Side-chain changes in a minibinder against a bacterial alkylhydroperoxidase

Target, alkylhydroperoxidase: MSPNIYKTIVKYDAQIYSETTLNKELIELVKVRISQLNGCAFCIDVHSKHALSLGISERKLLLLNAWKEAPLFTEQEQAALRWAEQVTFIQNLEDKQTQLHELKAHFNDKEIVDLTYLIGLVNVWNRLAISMNYEISR

Starting binder, 89 residues: NLFRPISTAKMMFVYFVVLDYSSDLVKKAGTDAAKKTFAKLMDAFLDVAVEVDEEHDDDSEETAMELVRALKNNKAVVNALAELIRLAQ

Here is the predicted structure of the unmutated complex.
Amino acid sequence: MSPNIYKTIVKYDAQIYSETTLNKELIELVKVRISQLNGCAFCIDVHSKHALSLGISERKLLLLNAWKEAPLFTEQEQAALRWAEQVTFIQNLEDKQTQLHELKAHFNDKEIVDLTYLIGLVNVWNRLAISMNYEISR
Amino acid sequence: NLFRPISTAKMMFVYFVVLDYSSDLVKKAGTDAAKKTFAKLMDAFLDVAVEVDEEHDDDSEETAMELVRALKNNKAVVNALAELIRLAQ
């Protein structure tokens, strides 16, 4: 086990929370969505429970898979979710300038960097949890 | 599973409760002292969590309850949280 590397990554994540102006509910929606895209059962379980504790409704979480169709997500949330999908499938990103312009309508420059770091970190956690067989309890 | 220092969703939930509360205190205080104290708190939390995870090999709910007990009894955790609360006043 590499506890120092693990702790460093967690502390980096925690520092973003202490310094960001991003809304915590928006962050958890993004984390659940990325975890759905990567198929991480452990991560979906953890982040959906956290999202519920923040006051996100079960209905909003159930409809997150179809966020483009559902009328439950603000324009800011939709911009973040779209960016989360594009960064997760970075090999398919085609028009970075247009996507960054959309983000700037809803987030300041620091928030865009924070969001992008959070998306990257969730993808790291999803890969670790899946590849190292993190399990959920019955 | 050789690389799971915090191995259960329930232990991760405890982490997020502490993170949500303490990060809000940092933002309320708005000082470098609060950021430094938060870093101490998270470091102490993680030391306890790794130790609890290494010592438990059974029920995930029971492990999460042991984490809560261990945090309440840890001087570094308790002192850092108390200082952060004071700084946010």

The site is mostly helical. It includes the target's stretch from Y6 to K24, a second stretch from F42 to L54, and a loop around Y134. The binder meets it with an N-terminal loop and its first two helices. All structures and binding outcomes here come from computation, not measurement. Each step is made on, and compared with, the best design so far, called the incumbent.

1. Q: Binder R4, in the N-terminal loop, rests against target Y134. Is the R4D variant predicted to be better, worse or tied? A: Tied, so the starting design remains the incumbent. D4 touches and hydrogen-bonds to target Y6 and Y134, while binder E54 loses target M1. The new bonds may only repay the cost of taking a carboxylate out of water.

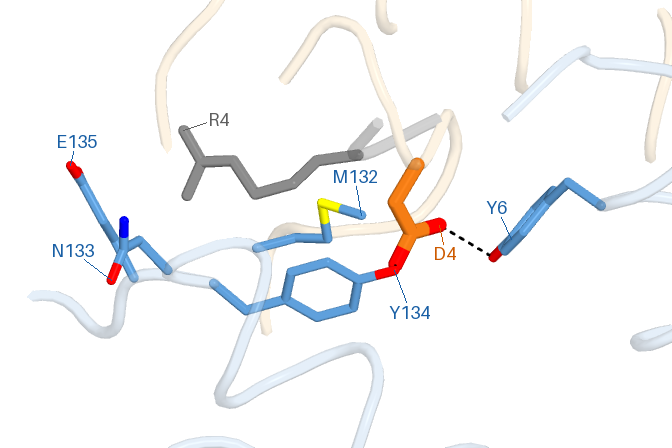
R4D near target Y6 and Y134, with the old side chain gray, the new one orange and target residues blue. Here and below, any dashes link polar atoms that lie close in one sampled model; some don't hold up in repeat predictions, and the text doesn't count them.

2. Q: R4S puts a small hydroxyl in place of the same arginine beside target Y134. Does it make the modelled binder stickier? A: No, it is predicted to be about equally sticky and is not kept. S4 only grazes target M1 and Y134, which suggests that the arginine's packing contributes little.

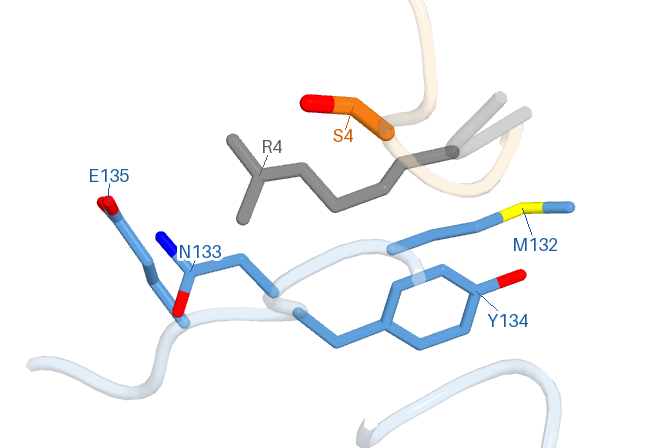
R4S beside target M132, N133, Y134 and E135.

3. Q: In binder helix 1, F16 lies against target V46, H47 and H50, while D20 hydrogen-bonds to target H50 and has a backbone hydrogen bond with target K24. How do F16S and D20N together affect predicted affinity? A: It decreases, and both are dropped. S16 reaches only target H50, and N20 touches and bonds to target K24 but loses H50. Lost aromatic packing and the lost histidine bond are both plausible causes.

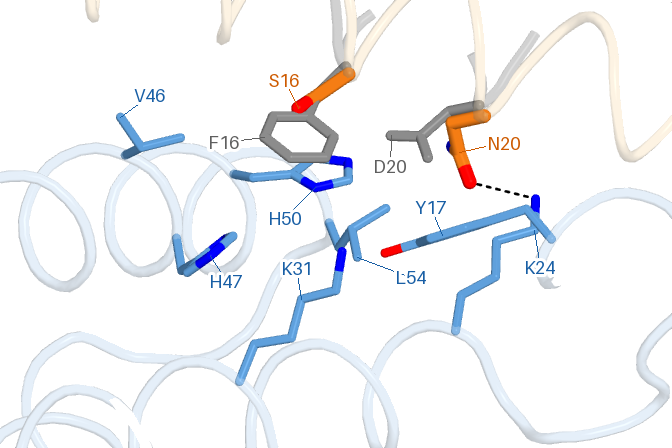
F16S and D20N with target K24, V46, H47 and H50.

4. Q: Binder loop residue I6 touches target Y6, and S60, in a later loop, has no lasting target contact. Does the variant with I6W and S60H rank better, worse or level? A: Level in the prediction, so neither stays. W6 still lies against target Y6 and adds a hydrogen bond to it, but binder K10 loses its bond to target S137. Gains and losses may cancel. H60 makes no stable contact either.

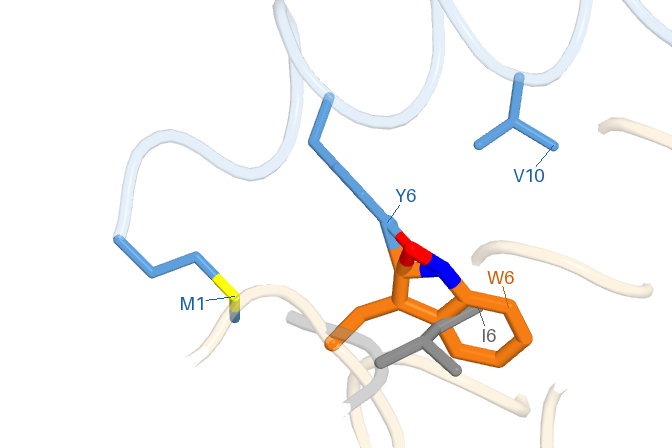
I6W with target M1, Y6 and V10.

5. Q: Binder S23, in helix 1, sits against target Y17 and S18 and hydrogen-bonds to target K24. Is S23W expected to make the binder stickier? A: No, the prediction is less sticky, and serine stays. W23 contacts target Y17 and K24 and bonds to the Y17 backbone, but gives up the S18 contact and the K24 hydrogen bond. This spot probably suits a small polar group better than a bulky ring.

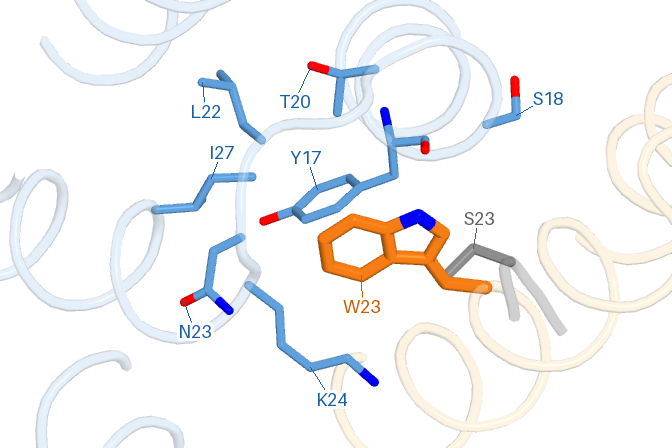
S23W among target Y17, S18, T20 and K24.

6. Q: Binder R4 leans on target Y134, and V50, in helix 2, only brushes target M1 and P3. What do R4K and V50E together do to computed affinity? A: It increases, and this variant becomes the incumbent. K4 contacts target Y6 and Y134, and E50 forms a salt bridge with target K7. An added acid beside that lysine is an appealing explanation, although this step alone cannot separate the two changes.

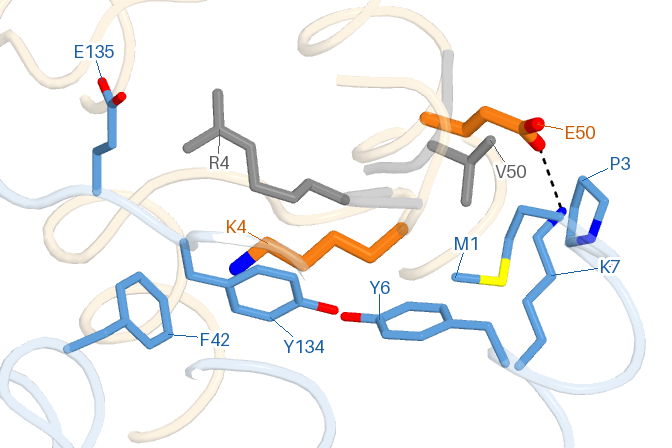
R4K and V50E with target P3, Y6, K7 and Y134.

7. Q: In the binder's N-terminal loop, L2 skims target M1 and T8 skims target F42. Is the variant with L2P and T8S better, worse or tied? A: The prediction is a tie, and the incumbent stands. P2 settles against target M1, while S8 remains marginal at target F42. Both positions seem too peripheral for these changes to matter.

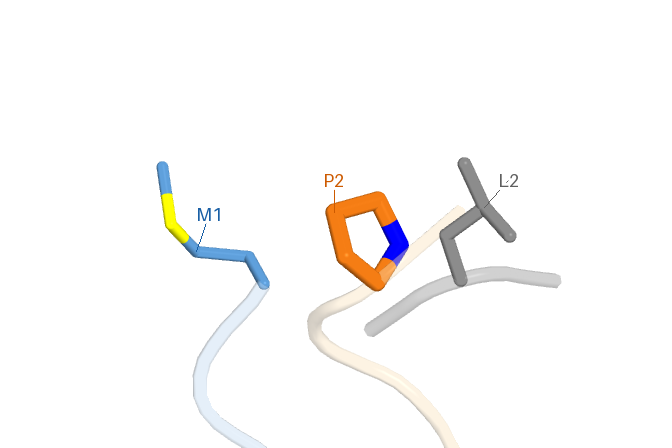
L2P beside target M1.

8. Q: T8V replaces a hydroxyl with a methyl where the binder loop just reaches target F42. Is the modelled binder stickier? A: No, it is predicted to be about as sticky, so T8 stays. V8 still hardly meets target F42, and extra hydrophobic surface presumably earns little without close contact.

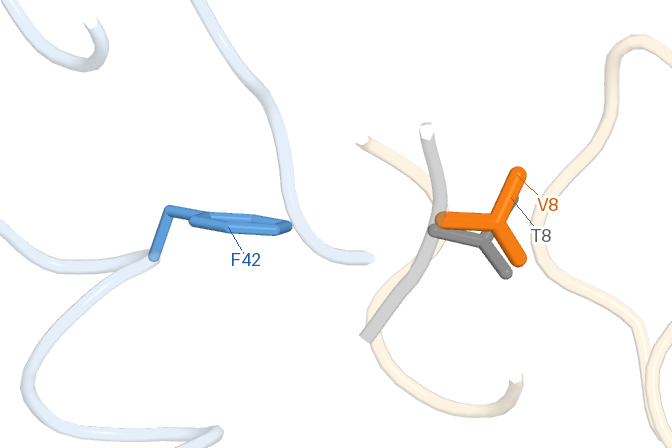
T8V beside target F42.

9. Q: Binder Y15, in helix 1, covers target V10. What is the effect of Y15F on predicted affinity? A: None is discernible, and tyrosine stays. F15 covers target V10 as well, with contacts both gained and lost elsewhere. The hydroxyl appears unnecessary for packing against this nonpolar side chain.

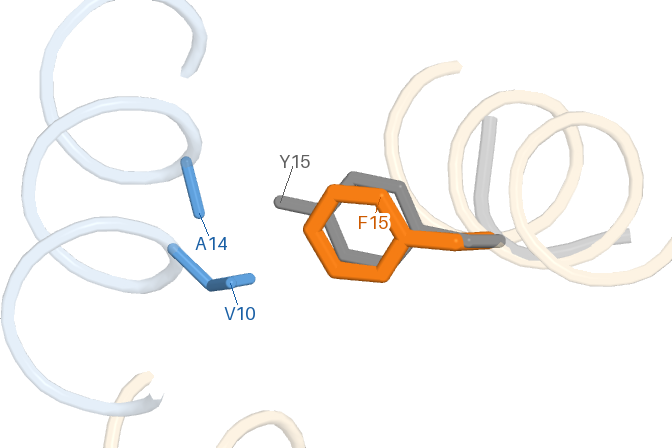
Y15F with target V10 and A14.

10. Q: In the incumbent, loop residue I6 only grazes target Y6. Does I6A come out better, worse or tied? A: Tied in the calculation, so it is set aside. A6 fits against target Y6 despite its smaller size, while binder K4 loses target Y134. With tryptophan also tolerated in step 4, the loop seems able to adjust to very different sizes here.

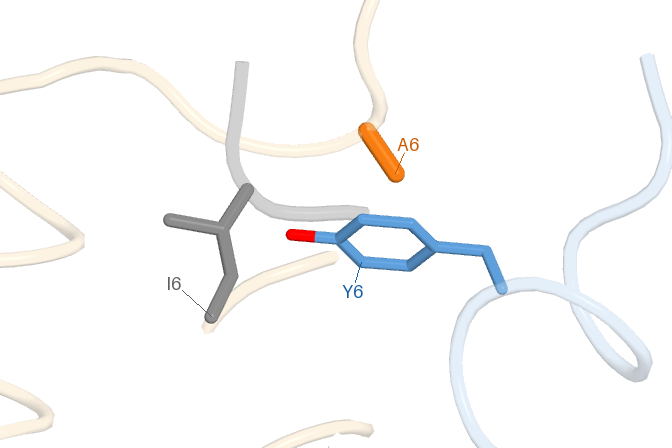
I6A beside target Y6.

11. Q: Binder Y15 contacts target V10, and F38, in helix 2, lies over target A14 and S18. Do Y15L and F38D together make the binder stickier? A: No, it is predicted to be far less sticky, and both are rejected. L15 still meets target V10, but D38 has no stable target contact. Binder D20 also loses its hydrogen bond to target H50, and binder K10 comes near the like charge of target K49. Replacing a ring with a charge over a nonpolar patch is the likeliest cause, though Y15L may share the blame.

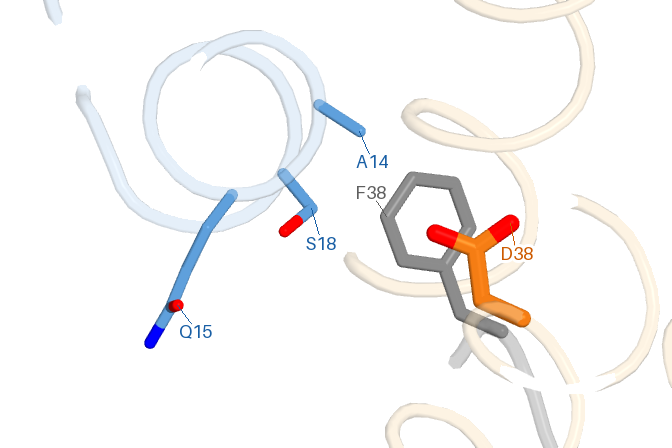
F38D with target A14, Q15 and S18.

12. Q: Binder F13, in helix 1, rests against target K49 and S53. How does F13D affect computed affinity? A: It increases, and D13 joins the incumbent. The aspartate makes only slight contact with target K49, so direct contacts do not fully explain the gain. An acid may simply suit the neighbourhood of a lysine better than a hydrophobic ring does.

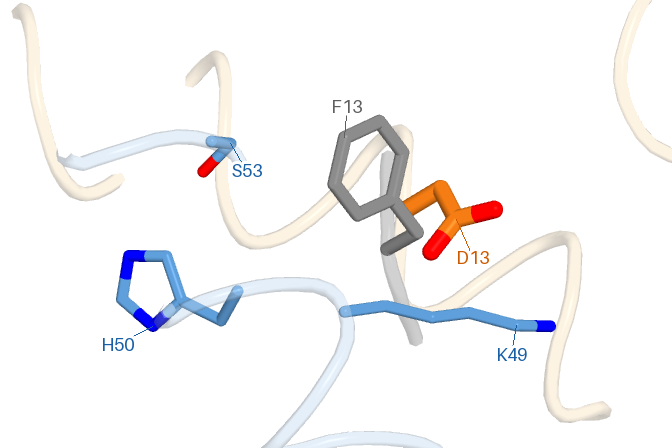
F13D with target K49, H50 and S53.

13. Q: Binder V26, in helix 1, touches target S18. Is the V26Y variant better, worse or tied? A: It is predicted to be worse, so valine stays. Y26 keeps target S18 and adds packing and a hydrogen bond with target E19. Along the same helix, however, binder F16, D20 and S23 lose packing against target H47, H50 and Y17, respectively. The larger ring may gain its local contacts by unseating the helix.

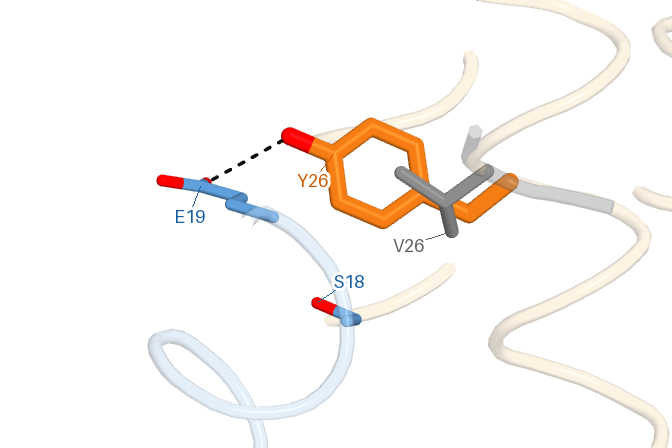
V26Y with target S18 and E19.

14. Q: Binder loop residue S7 makes only glancing contact with target Y6 and F42. Does S7L make the binder stickier? A: Yes, it is predicted to be stickier, and L7 is carried forward. It forms a backbone hydrogen bond with target Y6. Elsewhere, binder A9 gains target F42 and I136, and binder D59 gains a backbone hydrogen bond with target S137. A leucine side chain cannot hydrogen-bond, so it may act by changing how the loop sits.

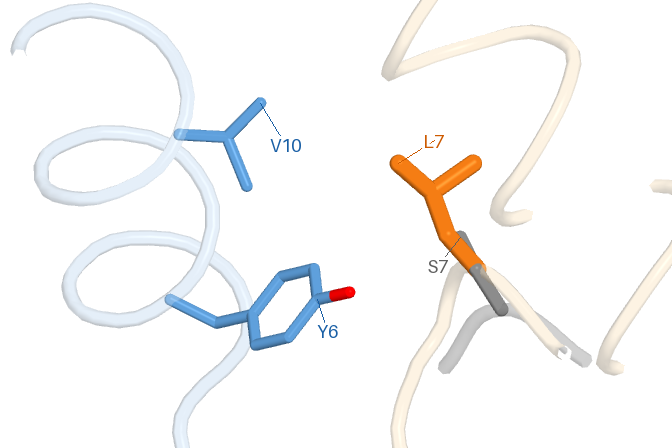
S7L with target Y6 and V10.

15. Q: Binder M12, in helix 1, presses against target V46. What does M12L do to predicted affinity? A: It has no discernible effect, and methionine stays. L12 reaches both target F42 and V46, but binder A9 loses target F42 and I136. The hydrophobic contact seems to be redistributed with no net benefit.

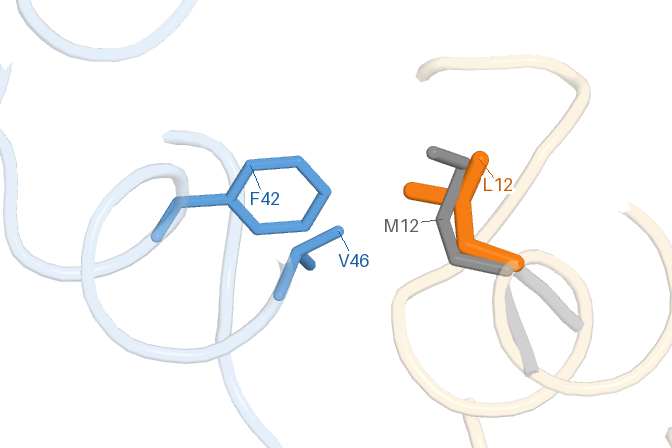
M12L with target F42 and V46.

16. Q: Binder F16 sits against target V46, H47 and H50. Does the F16W variant rank better, worse or level? A: Level in the prediction, so the incumbent is unchanged. W16 keeps those partners and extends to target Y17. There appears to be room for a larger aromatic ring, but no clear reward for it.

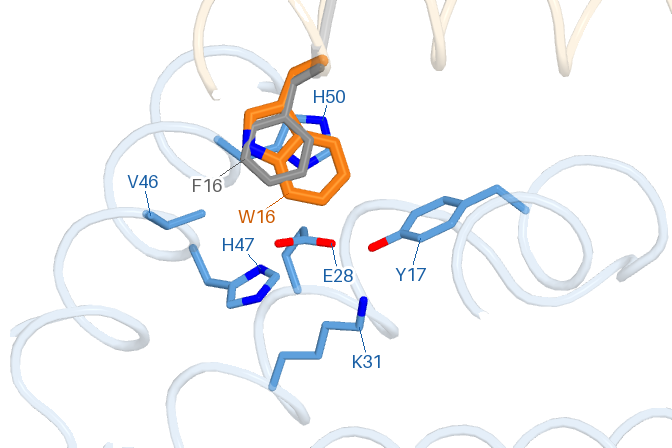
F16W among target Y17, V46, H47 and H50.

17. Q: M12I puts a branched side chain where the binder's methionine meets target V46. Is the binder expected to be stickier? A: No, the prediction is about equally sticky, and the change is dropped. I12 contacts target F42 and V46, while binder F16 loses target V46 and binder A9 loses target I136. As with leucine, a local gain may be offset by neighbouring losses.

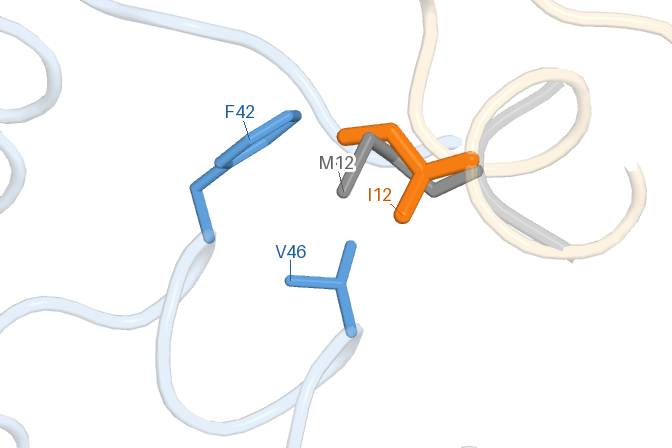
M12I with target F42 and V46.

18. Q: Binder loop residue P5 lies against target Y6 and Y134. How does P5F affect computed affinity? A: There is no clear effect, so proline stays. F5 contacts target Y6 and K7, while binder I6 leaves target P3 and K7 for Y134. The two loop residues appear to trade partners at little cost.

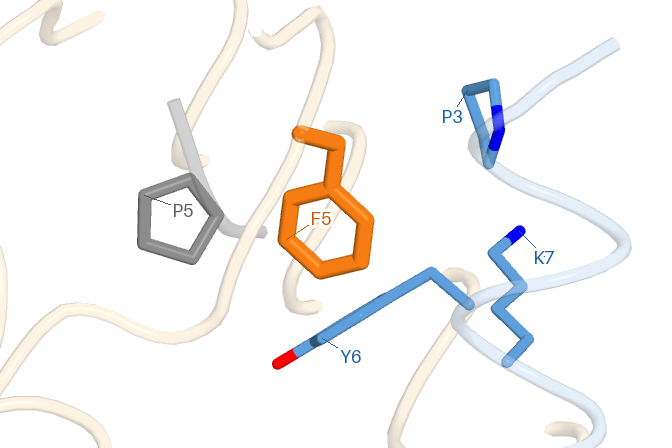
P5F with target P3, Y6 and K7, the old binder laid onto the new pose.

19. Q: Binder K4 now only brushes target M1. Is K4R, which restores the starting residue, better, worse or tied? A: The prediction is a tie, and lysine stays. R4 is just as marginal at target M1. This points to V50E as the likelier source of the gain in step 6, although the binder has changed elsewhere since then.

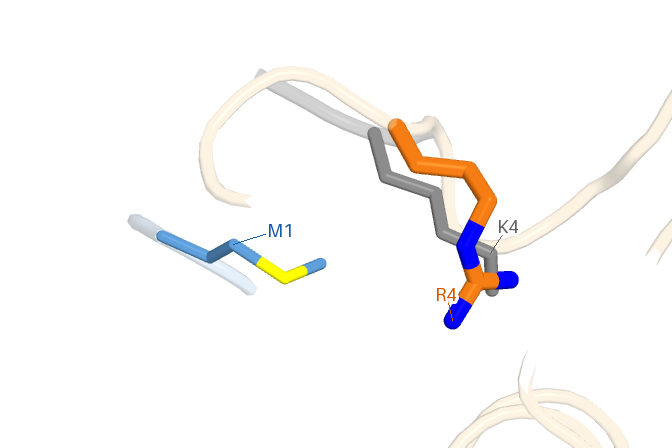
K4R beside target M1.

The best design of the series is the incumbent from step 14, carrying R4K, S7L, F13D and V50E. It is predicted to bind far better than the start, and its interface is modelled with confidence. In that model, binder D13 forms a salt bridge with target K49, which supports the charge explanation in step 12.

Final binder: NLFKPILTAKMMDVYFVVLDYSSDLVKKAGTDAAKKTFAKLMDAFLDVAEEVDEEHDDDSEETAMELVRALKNNKAVVNALAELIRLAQ

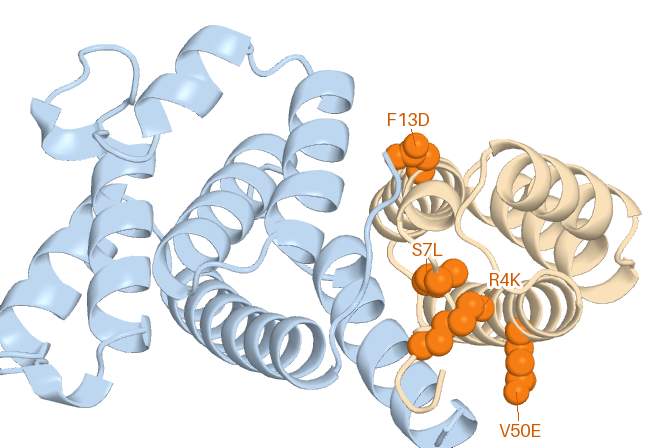
The whole final complex, with the target pale blue, the binder pale orange and the side chains that differ from the start as orange spheres.

For this target, the predictions favor a nonpolar core bordered by acids. In the core, they favor aromatic rings at binder position 16, against target V46, H47 and H50, and at position 38, over target A14 and S18, although each ring is removed only alongside another change. Binder Y15, L19, M42 and L46 add packing around target V10, A14 and Y17. Position 15 also accepts phenylalanine, and position 12 accepts methionine, leucine or isoleucine.

Around the core, the modelled target lysines pair with binder acids: K7 with D47 and E50, K11 with D43, K24 with D20 and D24, and K49 with D13. In the binder's N-terminal loop, leucine is favored over serine at position 7, while positions 2, 4, 5, 6 and 8 tolerate the substitutions tried.

The predictions disfavor large rings at binder positions 23 and 26, where serine and valine fit beside target S18, even when the ring brings a new hydrogen bond. They also disfavor the variants that trade a core aromatic for a small polar or charged side chain.